# Design review: a nanobody against YtxJ

The starting design is a 114-residue nanobody (VHH) that sits against a strand of its target and the loops and helices nearby. The target is the bacillithiol system redox-active protein YtxJ from Sporosarcina. Every structure and binding outcome here is predicted, and none has been measured.

Target sequence: MQELHTIEDWNRVVEQSNHHDPVLVIKHSTTCPISAAGYREFQSFETKIPKYCVIVQTSKDVSRKIDEDTGVKHESPQAILMKNGEVVWHAAHYDIQQSNLKKAVSAI

Starting design: QVQLVESGGGLVQAEGSLRLSCLVSGDTSDFFTGGWYRQAPGKQREFVARINTRDYTKYADSVRGRFTISKDNSKKTLYLQMGSLQPEDTAVYYCRLSGLVEYWGQGTQVTVSS

Co-folded model of the target and the binder:
């Protein structure tokens, strides 16, 4: 799972979703126990879909850019499934579970 | 099963306006984005506008400032208000719902005369 550090990193992820397979992104807060639980579920989820993470505290500009580009209200933790440059599924907090990720990925 | 039915197309003079409607029927609980695409003869279908469940909108550069996407959840209807129409806007316009799966309407013809 790759960490996104810059807006340019995020722009490449969006471009990948336009031309290739869908992508999964998690926004993670390192100071939040709920985010730690969701991050663990997301990281442990086995999939062929590329997984990325954004650490909200250290990459606030990337987190804000994601909000602007997707129009999805910011949550932490927040998992996002993207396809063709648009969000097709998202979950936050305790809804970030491997079972929910599996259902979302299987539907696309 | 989800069905999308477009209406409101027709012939209009350049600089004119049209409002397209897309009536949505069926279960839409799994969809996050409504949108409009268009296809001119001999060209690929292209993105026009989209709106998500939070009313966040995005537009193709070619229509920004001239077109407005909106929705009315109580009527299950997606709209595209098209202003300052030009001949290059001539196309079949398709309504789309997207989420984990996607559905398309059959399209409505918009013809802009010079």
């Amino acid at each position: 799972m790759q960490e996104l550090h810059t807006i340019e990193d995020w722009n490449r992820v969006v471009e990948q979703s336009n031309h290739h397979d869908p992508v999964l992104v998690i926004k993670h807060s390192t100071t939040c126990p709920i985010s730690a639980a969701g991050y663990r579920e997301f990281q442990s989820f086995e999939t062929k879909i590329p997984k990325y993470c954004v650490i909200v505290q250290t990459s606030k500009d990337v987190s804000r850019k994601i909000d602007e580009d997707t129009g999805v209200k910011h949550e932490s933790p927040q998992a996002i499934l993207m396809k063709n440059g648009e969000v097709v599924w998202h979950a936050a907090h305790y809804d970030i579970q491997q079972s929910n990720l599996k259902k979302a990925v299987s539907a696309i | 099963q989800v069905q999308l039915v477009e209406s409101g197309g027709g012939l209009v003079q350049a600089e004119g306006s049209l409002r397209l409607s897309c009536l949505v029927s069926g279960d839409t609980s799994d969809f996050f984005t409504g949108g409009w695409y268009r296809q001119a003869p001999g060209k690929q279908r292209e993105f026009v506008a989209r709106i998500n469940t939070r009313d966040y909108t995005k537009y193709a550069d070619s229509v920004r400032g001239r077109f407005t996407i909106s929705k009315d959840n109580s009527k299950k209807t997606l709209y595209l208000q098209m202003g300052s129409l030009q001949p290059e806007d001539t196309a079949v316009y398709y309504c789309r719902l997207s989420g984990l799966v996607e559905y398309w309407g059959q399209g409505t013809q918009v013809t802009v005369s010079s």

Numbering is sequential along each chain and follows no antibody scheme. In CDR1, binder Phe32 rests on the target strand at Val88, Trp89 and His90. In CDR3, Leu100 covers target Val88, Trp89, Ala104 and Ala107, and Arg96 forms a salt bridge with target Glu86. In CDR2, Arg50 lies against that glutamate and hydrogen-bonds to the target backbone at Gly85, as Asn52 does at Thr70 and Gly71. Binder Arg54 meets target Lys73, and binder Tyr56 meets target Glu68 and Gly71.

## T53L

T53L, in CDR2, is predicted to improve binding. The threonine has no steady target contact, and the leucine only grazes target Gly71, while binder Phe32 gains a contact with target Val87. With so little direct contact, the benefit may come from how the loops settle. This design becomes the parent sequence.

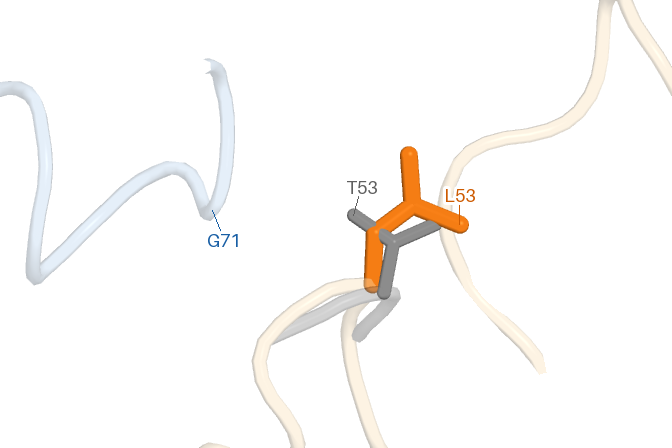
T53L near target Gly71, with the old binder laid onto the new pose, the old side chain in gray, the new one in orange and the target in blue. Dashes in these pictures mark polar contacts in a single prediction; the text follows the consensus of the predictions, so the two can differ.

## G99Q

With G99Q in CDR3, the design is expected to be a far weaker binder. Gly99 lightly brushes target Val88, whereas the glutamine design cannot be placed reliably on the target. There may be no room for a side chain here, or the loop may need glycine's backbone freedom. Gly99 stays.

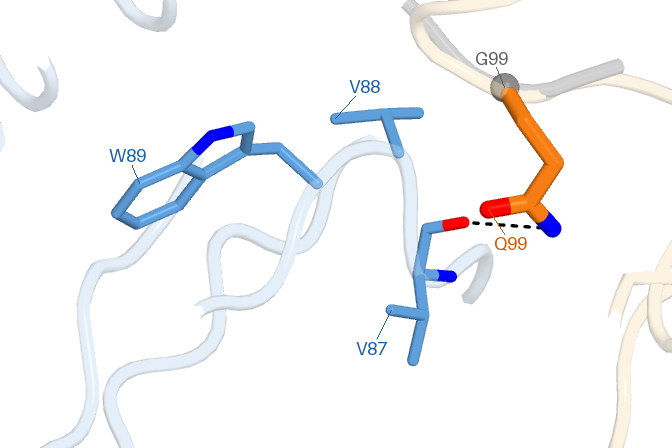
G99Q beside target Val87, Val88 and Trp89.

## R54H

The CDR2 mutation R54H is predicted to impair binding severely. In the parent sequence, Arg54 lies along target Gly71 and Lys73, but with histidine no dependable binding arrangement emerges. A shorter, mostly neutral ring may be unable to follow this target loop as arginine does. The mutation is dropped.

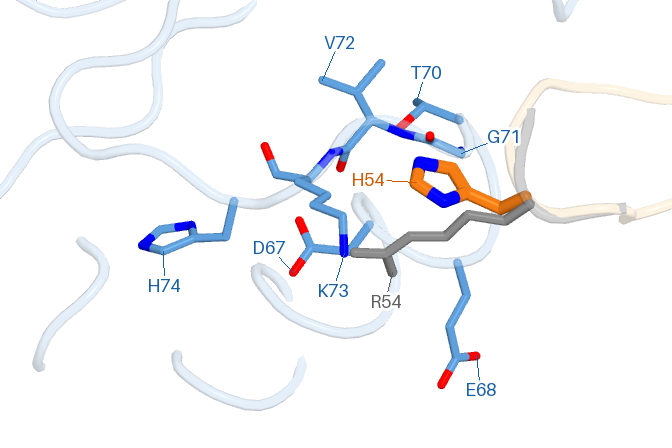
R54H laid onto the parent's pose, with target Asp67, Glu68 and Thr70 through His74.

## F32D

Placing an acid in CDR1 through F32D is expected to give a much weaker binder. Phe32 covers target Val87, Val88 and His90, and the aspartate design has no convincing position on the target. Losing the ring and putting a charge against a largely nonpolar surface could both contribute. The parent sequence is unchanged.

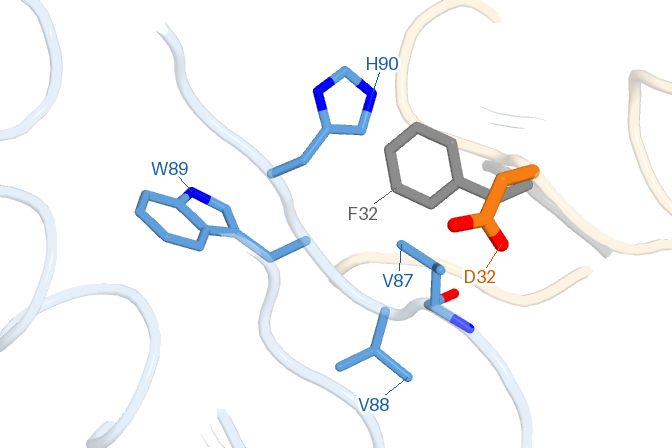
F32D laid onto the parent's pose, with target Val87, Val88, Trp89 and His90.

## S98G

S98G, in CDR3, is predicted to impair binding sharply. The serine hydrogen-bonds to target Glu86, and with glycine the binder's placement becomes uncertain. The missing hydroxyl is a plausible cause, although a glycine next to binder Gly99 may also leave the loop too flexible. Ser98 is retained.

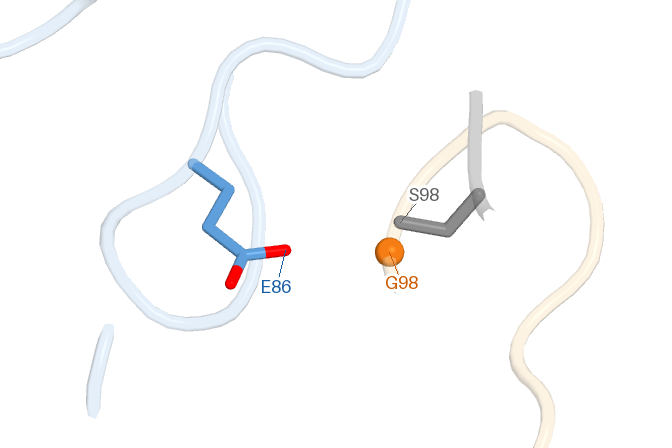
S98G with target Glu86.

## V101T

A weaker binder is expected from V101T in CDR3. Neither valine nor threonine contacts the target steadily, though elsewhere binder Arg54 loses its contact with target Lys73. The local contacts do not explain the result, and any effect of the added polarity is probably indirect. Val101 stays.

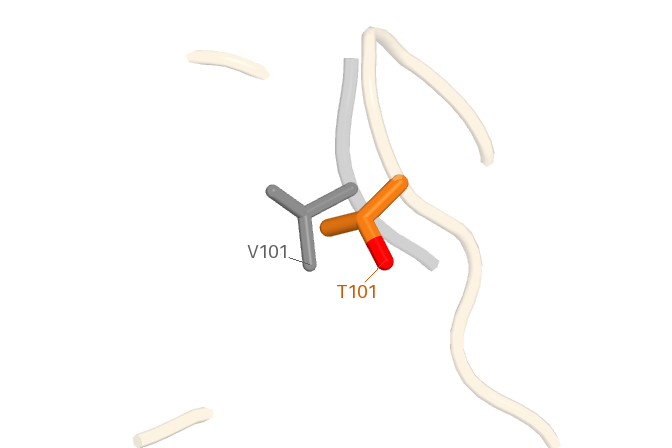
V101T, with no target residue close enough to be drawn.

## L100I

The CDR3 mutation L100I is predicted to leave binding about the same. Like leucine, isoleucine makes a backbone-to-backbone hydrogen bond with target Val88 and sits against Val88, Trp89 and Ala107, but it trades target Ala104 for Ile108. Binder Phe32 gains target Trp89, while binder Arg50 loses a hydrogen bond to the backbone of target Asn84 and binder Arg54 loses target Lys73. The hydrophobic patch appears to accept either isomer. The parent sequence keeps leucine.

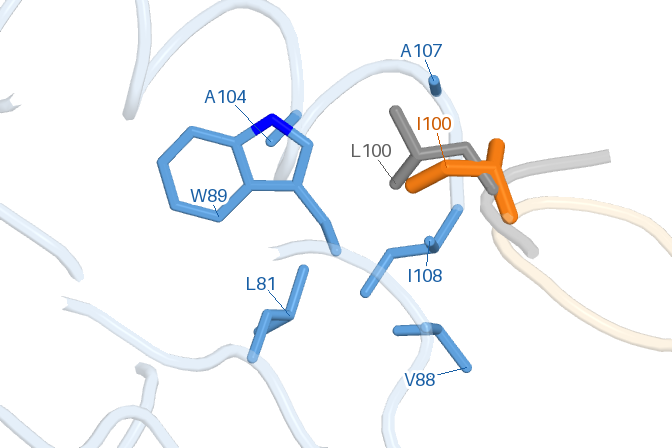
L100I among target Leu81, Val88, Trp89, Ala104, Ala107 and Ile108.

## F32S

The design carrying F32S in CDR1 is expected to be a far weaker binder. Serine removes the ring that lies on target Val87, Val88 and His90, and the complex can no longer be modelled with confidence. Since neutral serine fares as poorly as aspartate, loss of the large nonpolar surface is the likely common cause. The mutation is not kept.

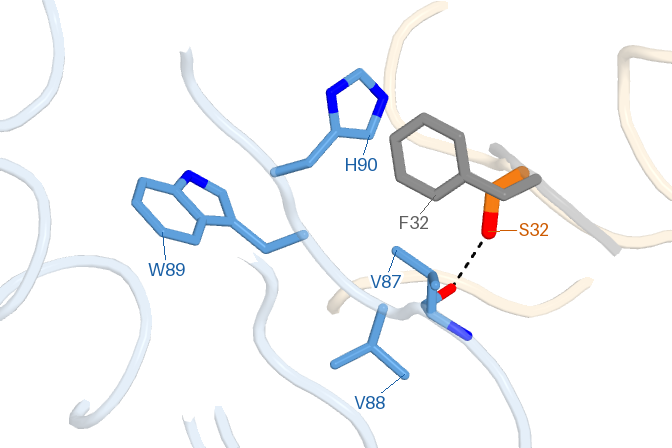
F32S beside target Val87, Val88, Trp89 and His90.

## L100K

Introducing a charge into CDR3 with L100K is predicted to impair binding. Lysine only skims target Val88 and Trp89, giving up leucine's backbone hydrogen bond and its contacts with target Ala104 and Ala107. The links from binder Arg50 to target Asn84 and from binder Arg54 to target Lys73 also go, but L100I loses those with no net cost. A charged group's poor fit to the hydrophobic patch is therefore the likelier explanation. Leu100 remains.

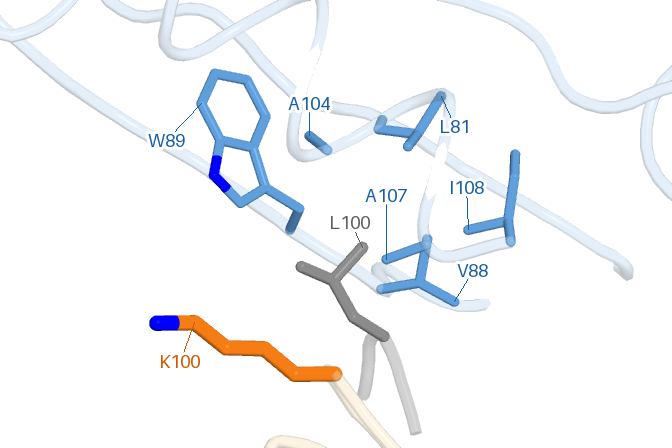
L100K among target Leu81, Val88, Trp89, Ala104, Ala107 and Ile108.

## R54T

R54T, in CDR2, is expected to make a much weaker binder. Where arginine reaches target Gly71 and Lys73, threonine leaves the design without a well-defined binding mode. Together with R54H, this suggests a need for length, positive charge or both. The nearby target Asp67 and Glu68 could favor a cation, although no salt bridge to them appears. Arg54 stays.

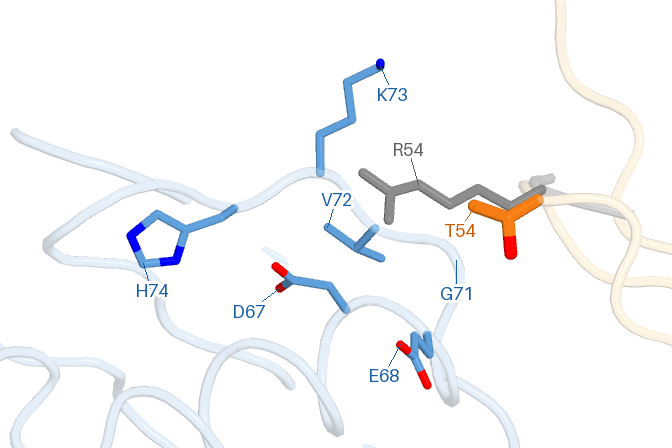
R54T laid onto the parent's pose, with target Asp67, Glu68 and Gly71 through His74.

## G34S

In CDR1, G34S is predicted to improve binding. Neither residue has a steady target contact, but binder Phe32 gains target Trp89 while binder Arg54 loses target Lys73, so that last contact seems dispensable. Serine restricts the backbone more than glycine does and may help position the nearby ring. G34S joins T53L in the parent sequence.

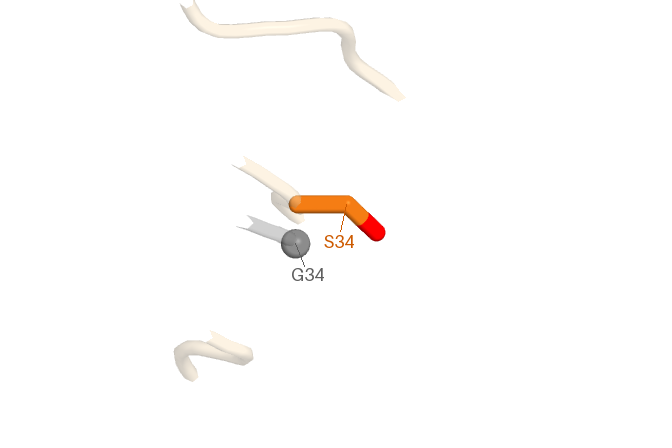
G34S, with no target residue near enough to be shown.

## F32Y

Adding a hydroxyl to the CDR1 ring with F32Y is expected to give a stronger binder. Tyrosine keeps phenylalanine's contacts with target Val87, Val88, Trp89 and His90, reaches target Val72, and hydrogen-bonds to both the backbone and side chain of His90. The gain plausibly comes from adding polar anchoring while preserving the ring's fit. The parent sequence is now F32Y/G34S/T53L.

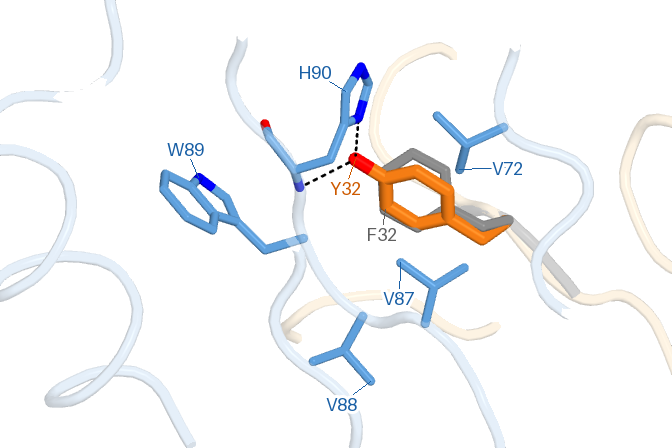
F32Y with target Val72, Val87, Val88, Trp89 and His90.

## L100F

L100F, in CDR3, is predicted to impair binding. Phenylalanine still meets target Trp89 and Ala107, but loses leucine's contacts with Val88 and Ala104 and the backbone hydrogen bond to Val88. The rigid ring may hold the loop away from the strand, which suggests that shape matters here along with hydrophobicity. Leucine is kept.

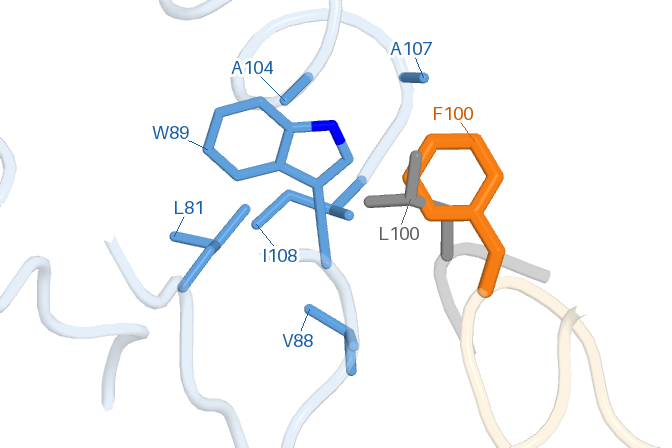
L100F among target Leu81, Val88, Trp89, Ala104, Ala107 and Ile108.

## Y32W

With Y32W in CDR1, a far weaker binder is expected. Tryptophan stays against target Val87, Val88 and His90, but loses Val72, Trp89 and the hydrogen bonds to His90. Phenylalanine is tolerated without those bonds, so the bulkier indole probably fits poorly as well. Tyr32 remains in the parent sequence.

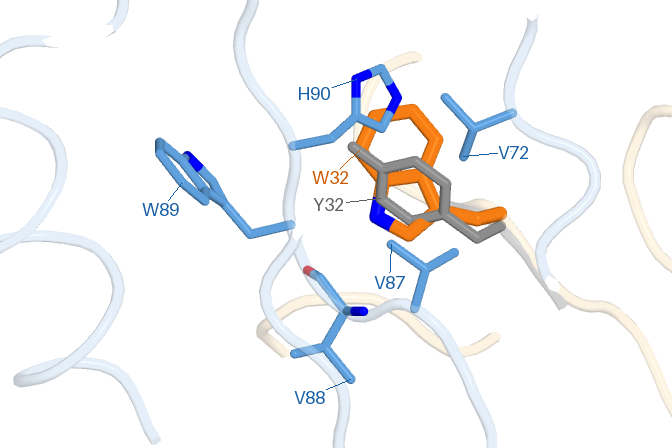
Y32W with target Val72, Val87, Val88, Trp89 and His90.

## L53F

The CDR2 mutation L53F is predicted to impair binding greatly. Leucine makes only glancing contact with target Gly71, yet the phenylalanine design cannot be reliably positioned. That contact hardly explains so large a change. The space may admit threonine or leucine while an aromatic ring crowds it. Leu53 stays.

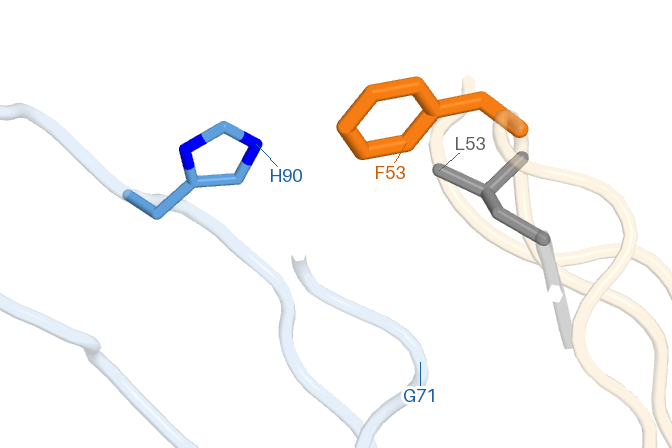
L53F near target Gly71 and His90.

## F31L

F31L, in CDR1, is expected to yield a stronger binder. Neither phenylalanine nor leucine holds a steady contact with the target, so the contacts offer no explanation. A smaller side chain might help the loop present the adjacent binder Tyr32. The mutation is carried forward.

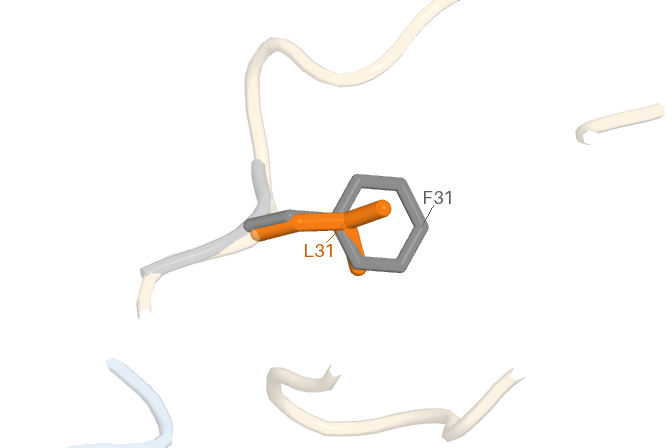
F31L, with no target residue close enough to be drawn.

## F31L/F32Y/G34S/T53L

The best design overall combines F31L/F32Y/G34S/T53L. It is expected to be a far stronger binder than the starting design, and its interface is predicted with confidence.

Final design: QVQLVESGGGLVQAEGSLRLSCLVSGDTSDLYTSGWYRQAPGKQREFVARINLRDYTKYADSVRGRFTISKDNSKKTLYLQMGSLQPEDTAVYYCRLSGLVEYWGQGTQVTVSS

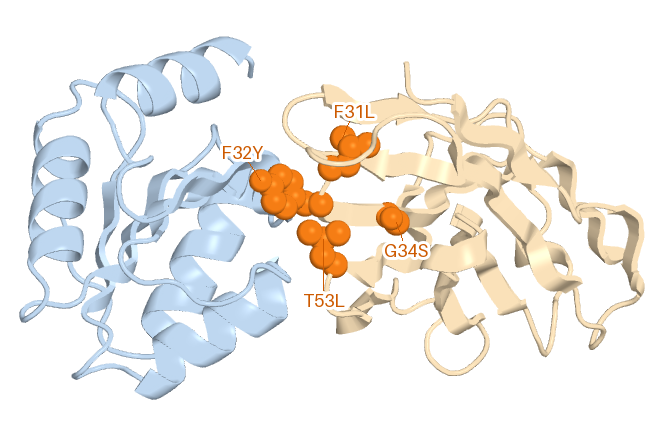
The whole final complex, with the target in pale blue, the binder in pale orange and the side chains changed by F31L/F32Y/G34S/T53L as orange spheres.

On this target, the predictions favor closely fitted side chains along the strand from Val87 to His90. Binder position 32 does best with tyrosine, whose ring covers the strand and which hydrogen-bonds to target His90. Position 100 suits leucine or isoleucine, which fill the patch around target Trp89 and Ala107 while keeping the backbone hydrogen bond to Val88.

Target Glu86 is the polar center of the modelled interface. Binder Arg50 and Arg96 form salt bridges with it, Ser98 hydrogen-bonds to it and Thr33 rests against it. Along the target stretch from Glu68 to Gly71, binder Asn52 now hydrogen-bonds to the backbone of Glu68 and Asp69, while binder Tyr56 and Arg54 add side-chain contacts. Of these binder residues, only Ser98 and Arg54 are tested by mutation, and the predictions favor keeping both.

Away from the main contacts, they favor binder Leu31, Ser34, Leu53, Gly99 and Val101, probably through loop shape or available space. They argue against aspartate, serine or tryptophan at position 32, lysine or phenylalanine at 100, phenylalanine at 53, shorter uncharged residues at 54, glycine at 98, glutamine at 99 and threonine at 101.